Side-chain replacements in a nanobody against a BrnT family toxin

The starting design was a 117-residue nanobody modelled against a BrnT family toxin from Coriobacteriia, where it lay across a set of strands and a neighbouring helix. All structures and effects on binding came from computational prediction, not from measurement.

Target sequence: MRILWDKDKARVNEEKRGVTFEEAAEVLAGSCIAFASNANGEKRFRAVARIRGEYLTVIYADRHGTRRIISARHSSPKERQMYERYNDQRA

Starting design: EVQLVESGGGLVQPGGSLTLSCAASGFTFPSYPMAWYRQAPGKKRELVAYIFSASNQEYMKSVKGRFTISRDNAKNSVYLQMNSLRAEDTAVYYCAAIRFDRASFYWGQGTLVTVSS

Folding the sequences together gives this model.
Amino acid sequence: MRILWDKDKARVNEEKRGVTFEEAAEVLAGSCIAFASNANGEKRFRAVARIRGEYLTVIYADRHGTRRIISARHSSPKERQMYERYNDQRA
Amino acid sequence: EVQLVESGGGLVQPGGSLTLSCAASGFTFPSYPMAWYRQAPGKKRELVAYIFSASNQEYMKSVKGRFTISRDNAKNSVYLQMNSLRAEDTAVYYCAAIRFDRASFYWGQGTLVTVSS
């Protein structure tokens, strides 16, 4: 699996949201829960994982096995809750 | 009305194989991550396998290498191929759809798998 991104978007995302695209790539390369968005144009996805005690959400596009990171942020309360419920059922 | 209907459970000897199926209806199936959970008597329900896509799957450690989850979006179905079955795999197996934005699940009724000599 290849993970790519735009360097300028990564810089802006880190400045604005405090999350690097290197961290986002770590989410996509590891265990995560993904969900497809219904949108016009290119299909987008949202991945949620817990990395070193932080819950991160990555927005990405997936095209022929190549994933492009679009944005990354700390997860919303609802995204954290779903991830926790998923893992609680793993007990 | 959302429905998840499991089938394929039964009695099997240790070392045997079974395929579970789950037929889904009433929602936009391809958009949802799907999972198999299981619950043995007196135990907490646990995640067995998860699938969103061919490139996004997870397995519990004890079943990795023995079980394979797959989905067919054209048939609105998810499958669990269970090989090299062991007594500890005995449980009721549940199909689940993960409602990511709702922080909740749709659940099936379950299908019993018994692994015994």

Numbering is sequential along each chain and follows no antibody scheme. The binder's CDR2 loop met the target mainly along Ser31 to Ala36, also reaching Phe45 and Arg67. CDR3 spanned the strands and the helix around target Met82, while framework residues Tyr37 and Leu47 rested against the far end of that helix. Each mutant was made from the best design so far.

1. The replacement S31Y altered a CDR1 serine that only grazed target Phe35 and Ala36. Computationally, this mutant bound comparably to the starting design, which was retained. Tyr31 packed against target Ala36 and Asn38, with a backbone-to-backbone hydrogen bond to the former and another hydrogen bond to the latter. These added contacts brought no clear benefit.

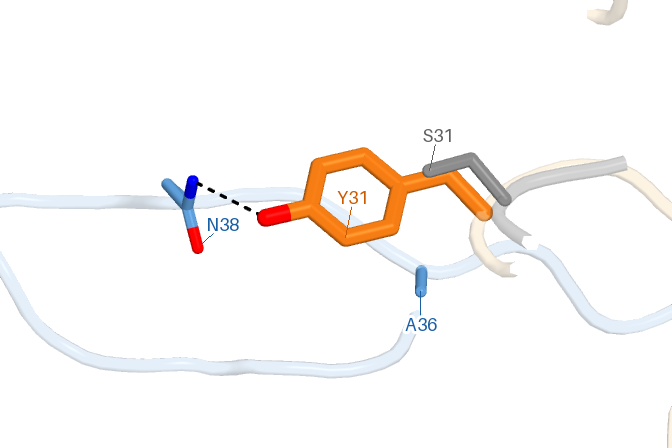
S31Y is shown with the old side chain gray, the new one orange, and target Ala36 and Asn38 blue. Dashes in these pictures mark polar contacts in a single prediction; the text counts only contacts that most of the models share.

2. F52I changed a CDR2 ring that lay against target Ala34, Phe35, Ala36 and Phe45. The model indicated severely impaired binding, and the mutant could not be placed reliably on the target. A branched isoleucine probably could not reproduce the broad, flat contact of phenylalanine with the strands.

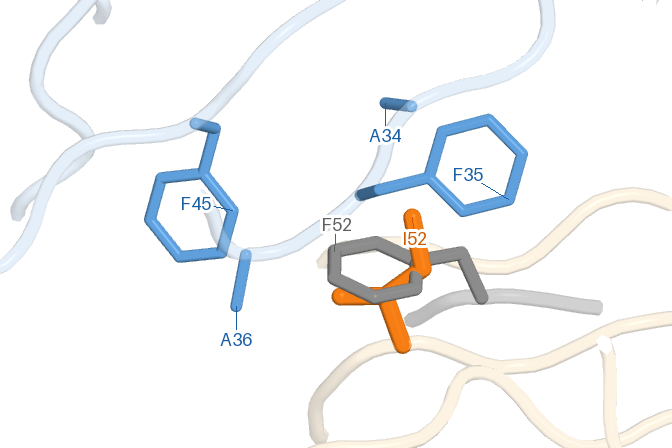
F52I is shown beside target Ala34, Phe35, Ala36 and Phe45.

3. S31Q+I98W replaced both the serine near target Phe35 and Ala36 and a CDR3 isoleucine packed against target Met82 and Tyr86. A large loss in affinity was predicted relative to the starting design. No dependable binding geometry emerged. Tryptophan may have crowded the helix, but neither replacement was tested alone.

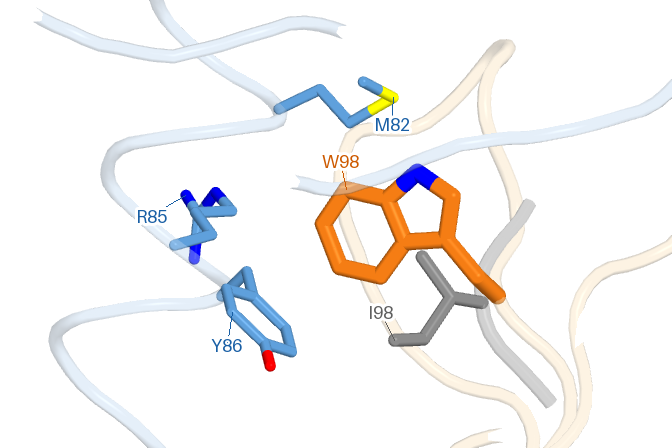
I98W is shown with target Met82, Arg85 and Tyr86.

4. P33R exchanged a CDR1 proline in light contact with target Ile33, Ala34 and Phe35. Introducing it sharply decreased the predicted affinity and left the binder's position uncertain. A long, charged side chain was probably a poor match for this nonpolar patch, and the loop may also have missed proline's rigidity.

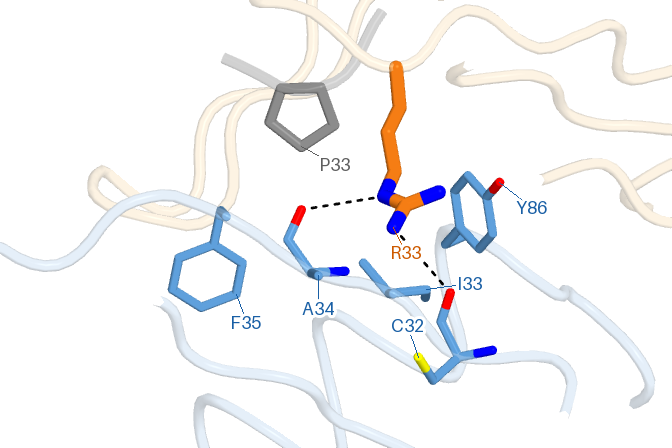
P33R is shown near target Ile33, Ala34, Phe35 and Tyr86.

5. Y50L replaced a CDR2 tyrosine that packed against target Ile33 and Tyr86 and hydrogen-bonded to the backbone of Ala34. In the model, this mutant seemed to bind far less strongly than the starting design, with no well-defined placement. Leucine is hydrophobic but offers neither the ring nor the hydroxyl, which plausibly explained the loss.

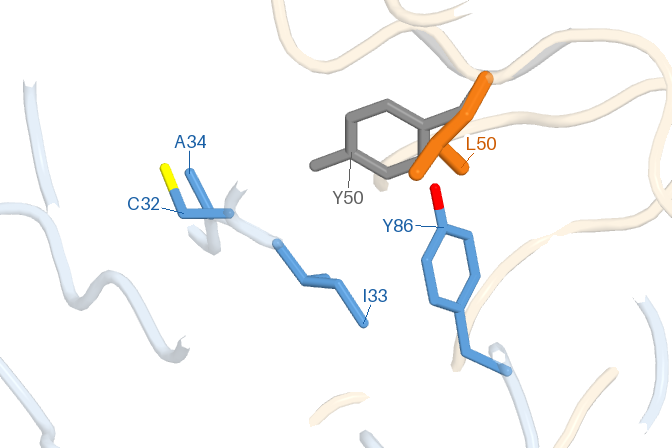
Y50L is overlaid on the earlier design's pose, beside target Ile33, Ala34 and Tyr86.

6. P30S+S31Y changed a CDR1 proline with no consistent target contact and the serine that grazed target Phe35 and Ala36. Computationally, the double mutant bound more favorably than the starting design and became the best design so far. Ser30 brushed target Lys43, while Tyr31 made the same hydrogen bonds as in mutant 1 and packed against Ala36, Ser37, Asn38 and Lys43. Among other shifts, binder Asp101 lost its salt bridge to target Arg46. Since S31Y alone had been neutral, removing the proline may have let the loop settle against the strand, although P30S was never tested separately.

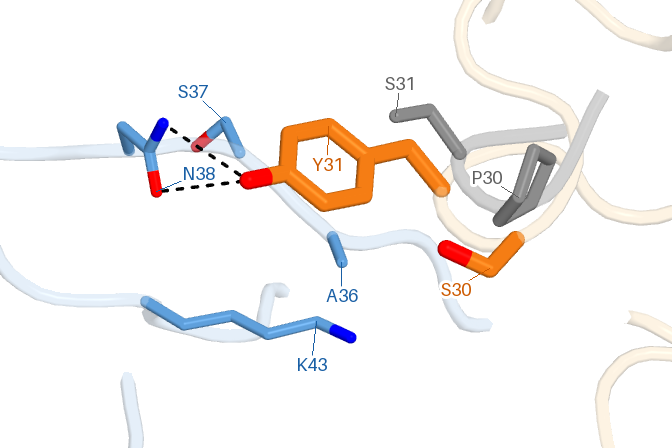
P30S+S31Y is shown with target Ala36, Ser37, Asn38 and Lys43.

7. F52I+F105M altered two binder rings, one on the target strands around Phe35 and Phe45, the other against Met82 and Arg85 of the helix. The prediction was greatly impaired binding, without a trustworthy arrangement of the complex. F52I had been very damaging by itself, so the effect of F105M could not be judged.

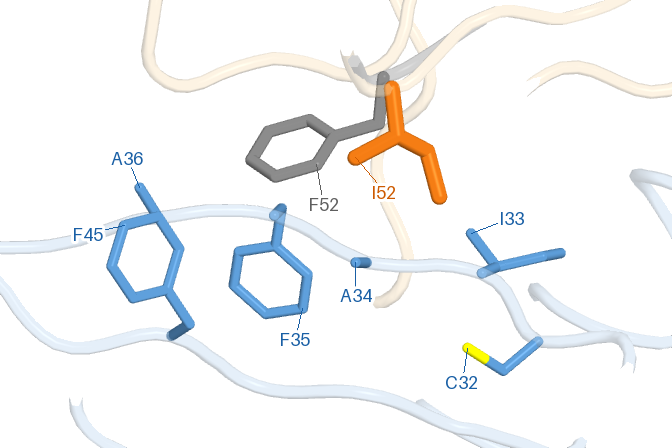
F52I is overlaid on the earlier design's pose, near target Ala34, Phe35, Ala36 and Phe45.

8. S104K replaced a CDR3 serine that just reached target Met82. Afterwards the binder showed a predicted gain in affinity over the best design so far, and the replacement was carried forward. Lys104 itself still only brushed Met82. Elsewhere, binder Phe105 gained contact with target Tyr86, and binder Lys44 no longer sat beside the like-charged target Arg90, so the benefit may have been indirect.

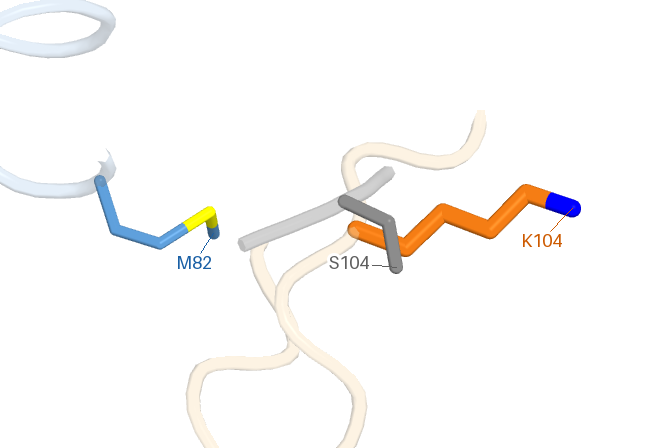
S104K is shown next to target Met82.

9. A103G removed a CDR3 methyl group from a residue resting on target Met82. Introducing it decreased the computed affinity, and alanine was kept. Gly103 made only glancing contact with target Lys78 and Met82, and binder Phe100 lost its packing against target Val48. Less nonpolar surface and a looser loop could both have contributed.

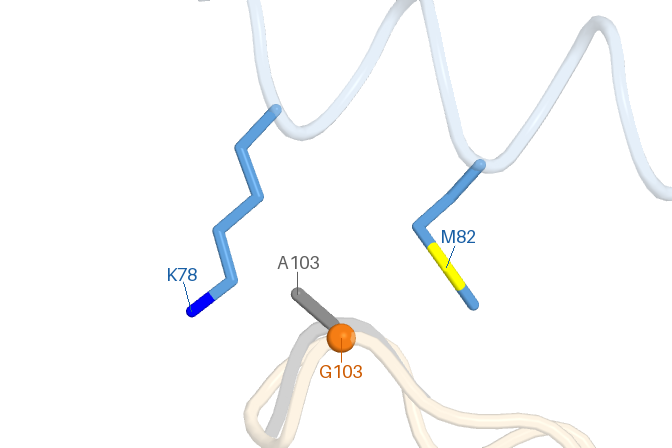
A103G is shown with target Lys78 and Met82.

10. Y31F+F52R changed the tyrosine hydrogen-bonded to target Ala36 and Asn38, together with the phenylalanine covering Ala34, Phe35 and Phe45. As modelled, the mutant appeared to bind much less strongly than the best design so far, and its contacts could not be assigned. Placing a charge on the nonpolar strand surface was a plausible cause, though the two effects were not separated.

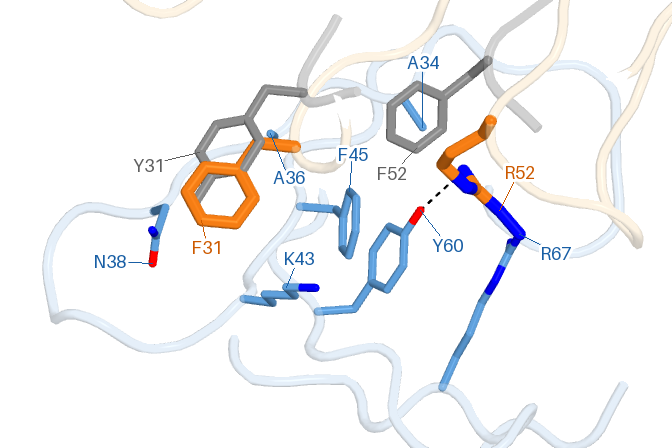
Y31F+F52R is shown among target Ala34, Ala36, Asn38, Lys43 and Phe45.

11. Y32V shortened a CDR1 residue that lightly touched target Phe35. Computationally, the binder carrying it compared favorably with the best design so far and took its place. Val32 had no persistent target contact. Binder Tyr31 regained packing against target Asn38, binder Ala103 traded target Met82 for Lys78, and binder Glu58 stopped packing against target Ser31. The smaller residue may have helped its neighbours settle, but the contacts gave no clear explanation.

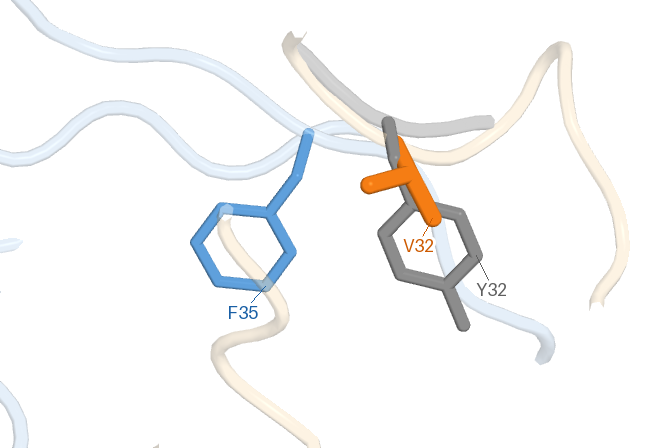
Y32V is shown beside target Phe35.

12. F52A removed the ring that lay on target Ala34, Phe35 and Phe45. The model returned heavily impaired binding and no reliable complex. Alanine presumably left this patch uncovered. Together with the isoleucine result, this suggested that the site needed the size and shape of a ring as well as hydrophobicity.

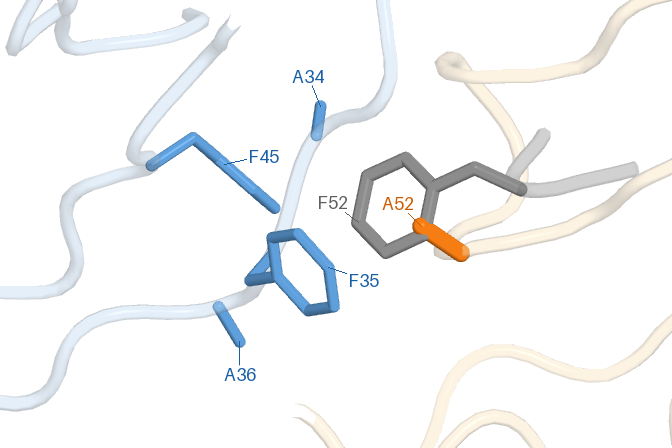
F52A is shown with target Ala34, Phe35, Ala36 and Phe45.

13. Y50M exchanged the tyrosine that contacted target Ile33, Tyr86 and the Ala34 backbone. The binder was then expected to show a large loss in affinity relative to the best design so far. Met50 still packed against Ile33 and Tyr86, but the hydrogen bond was gone, and binder Tyr31 lost packing against target Ser37, Asn38 and Lys43. Nonpolar contact alone was apparently insufficient here.

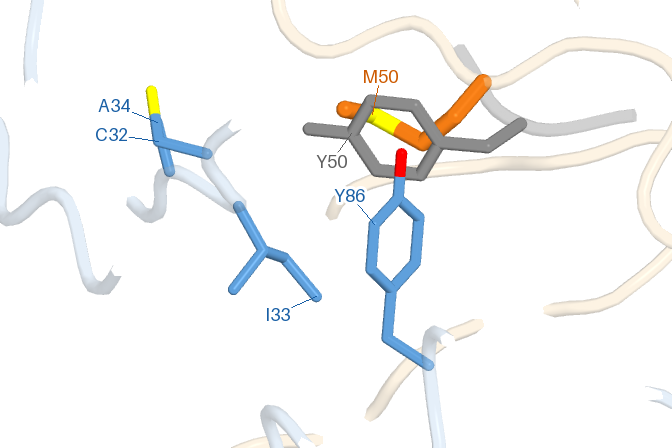
Y50M is shown near target Ile33, Ala34 and Tyr86.

14. Y31D replaced the tyrosine that lay along target Ala36, Ser37, Asn38 and Lys43. Introducing it left the predicted affinity essentially unchanged, and tyrosine stayed. Asp31 preserved the packing and backbone hydrogen bond with Ala36 and formed a salt bridge to Lys43. That charge pair may have offset the lost ring contacts and hydrogen bond to Asn38.

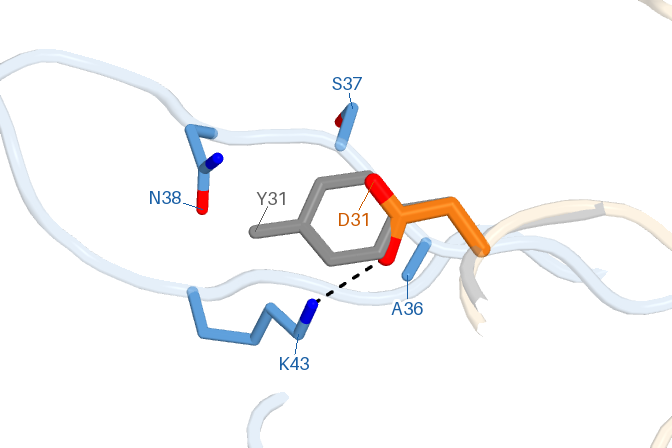
Y31D is shown with target Ala36, Ser37, Asn38 and Lys43.

15. Y50L was made again in the updated binder, where Tyr50 still met target Ile33, Tyr86 and the Ala34 backbone. In the prediction, it seemed to bind far less strongly than the best design so far and found no convincing position. The intervening CDR1 and CDR3 replacements had apparently not eased the need for this tyrosine.

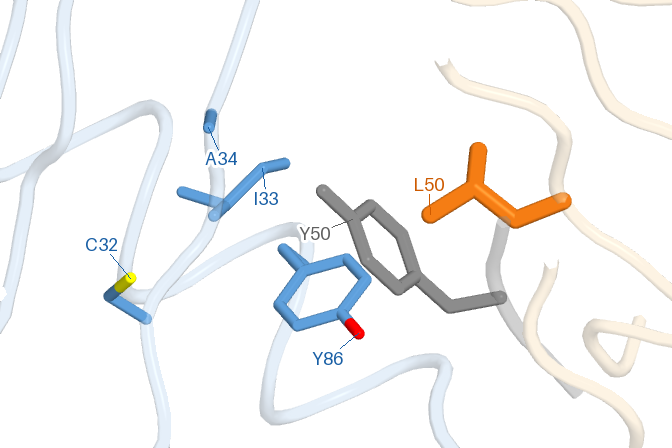
Y50L is shown beside target Cys32, Ile33, Ala34 and Tyr86.

16. F100Q changed the CDR3 ring that touched Ile33, Phe35 and Val48 on the target strands and Glu79 and Met82 on the helix. Computationally, this mutant bound much less favorably than the best design so far, and its placement was uncertain. A polar amide was probably ill suited to the largely hydrophobic junction between strands and helix.

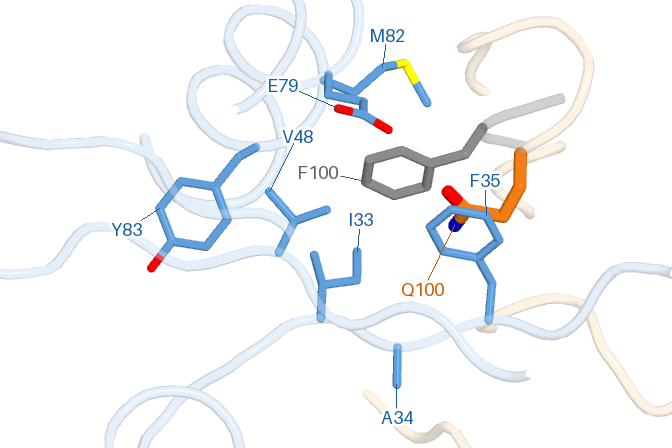
F100Q is overlaid on the earlier design's pose, among target Ile33, Phe35, Val48, Glu79 and Met82.

17. N56Y replaced a CDR2 asparagine hydrogen-bonded to the backbone of target Cys32. The model reported severely impaired binding, with no dependable structure to inspect. Tyrosine likely could not make the same short-range bond, and its bulk may have held the loop away from the target.

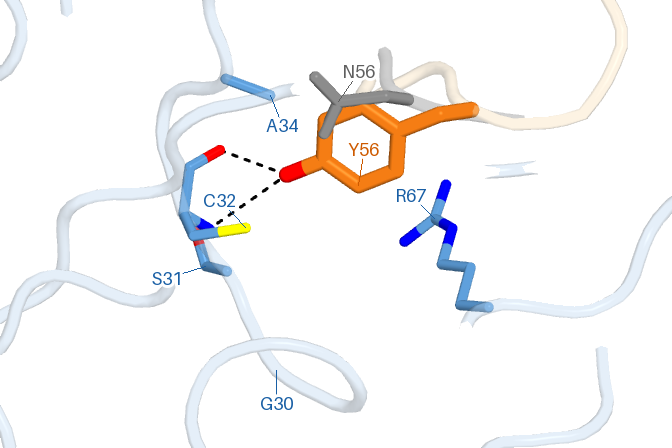
N56Y is shown near target Ser31, Cys32, Ala34 and Arg67.

18. I98S altered an isoleucine that by then only skimmed target Met82 and Tyr86. A steep loss in affinity relative to the best design so far was predicted, and no reliable binding mode emerged. Such light contacts did not explain so large an effect. The isoleucine may have supported the shape of CDR3 or shielded nearby nonpolar surface.

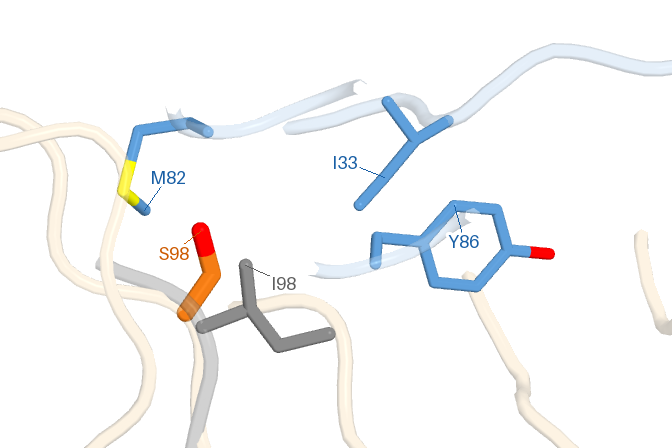
I98S is overlaid on the earlier design's pose, with target Ile33, Met82 and Tyr86.

19. E58M exchanged a CDR2 glutamate that hydrogen-bonded to target Ser31 and formed a salt bridge with Arg90. The modelled mutant seemed to bind about as strongly as the best design so far, which was retained. Met58 lost both polar interactions and packed against Arg90 instead. Either that packing compensated, or the polar contacts had added little in competition with water.

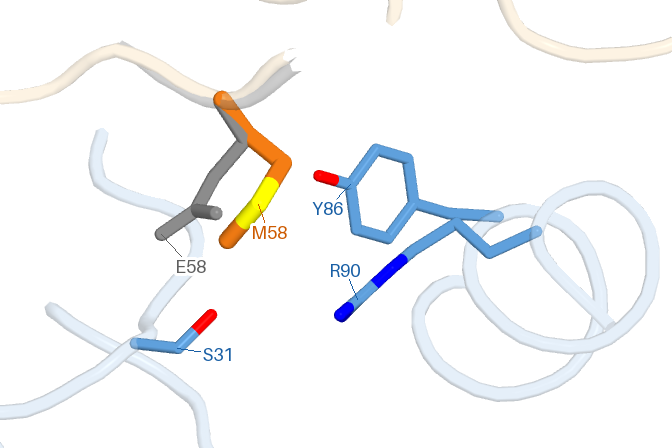
E58M is shown with target Ser31, Tyr86 and Arg90.

The best design overall was mutant 11, carrying P30S+S31Y+Y32V+S104K. It was predicted to bind far better than the starting design, through a confidently modelled interface.

Final design: EVQLVESGGGLVQPGGSLTLSCAASGFTFSYVPMAWYRQAPGKKRELVAYIFSASNQEYMKSVKGRFTISRDNAKNSVYLQMNSLRAEDTAVYYCAAIRFDRAKFYWGQGTLVTVSS

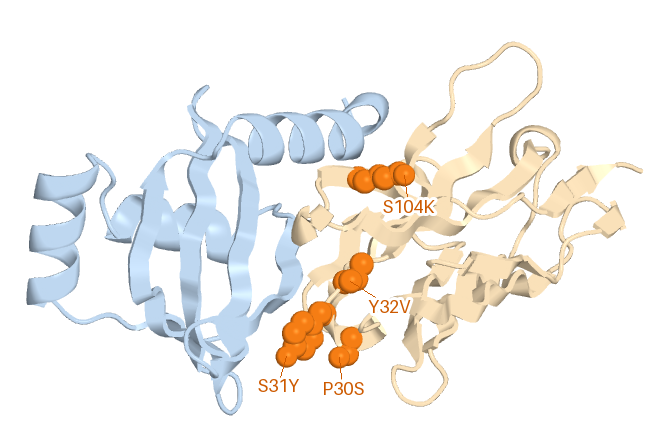
The final complex is shown with the target pale blue, the binder pale orange, and the side chains that differ from the start as orange spheres.

Against this target, the predictions favored an aromatic core on the binder: Phe52 over the strands, Phe100 between strands and helix, and Tyr50 combining packing with a hydrogen bond to the target backbone. Around that core they favored a compact hydrogen-bonding Asn56, proline at 33, isoleucine at 98, and alanine over glycine at 103. Binder Leu47 and Phe105 covered the helix, though neither was tested alone.

At the margins, the predictions preferred Ser30 paired with Tyr31, valine at 32 and lysine at 104, although of these only Tyr31 made substantial target contact. Binder position 31 also accepted aspartate, which kept the backbone bond to target Ala36, and position 58 accepted methionine. The changes to avoid were trading core rings for aliphatic or polar side chains, putting arginine at 33 or a bulky ring at 56, and shrinking Ile98 to a small polar residue.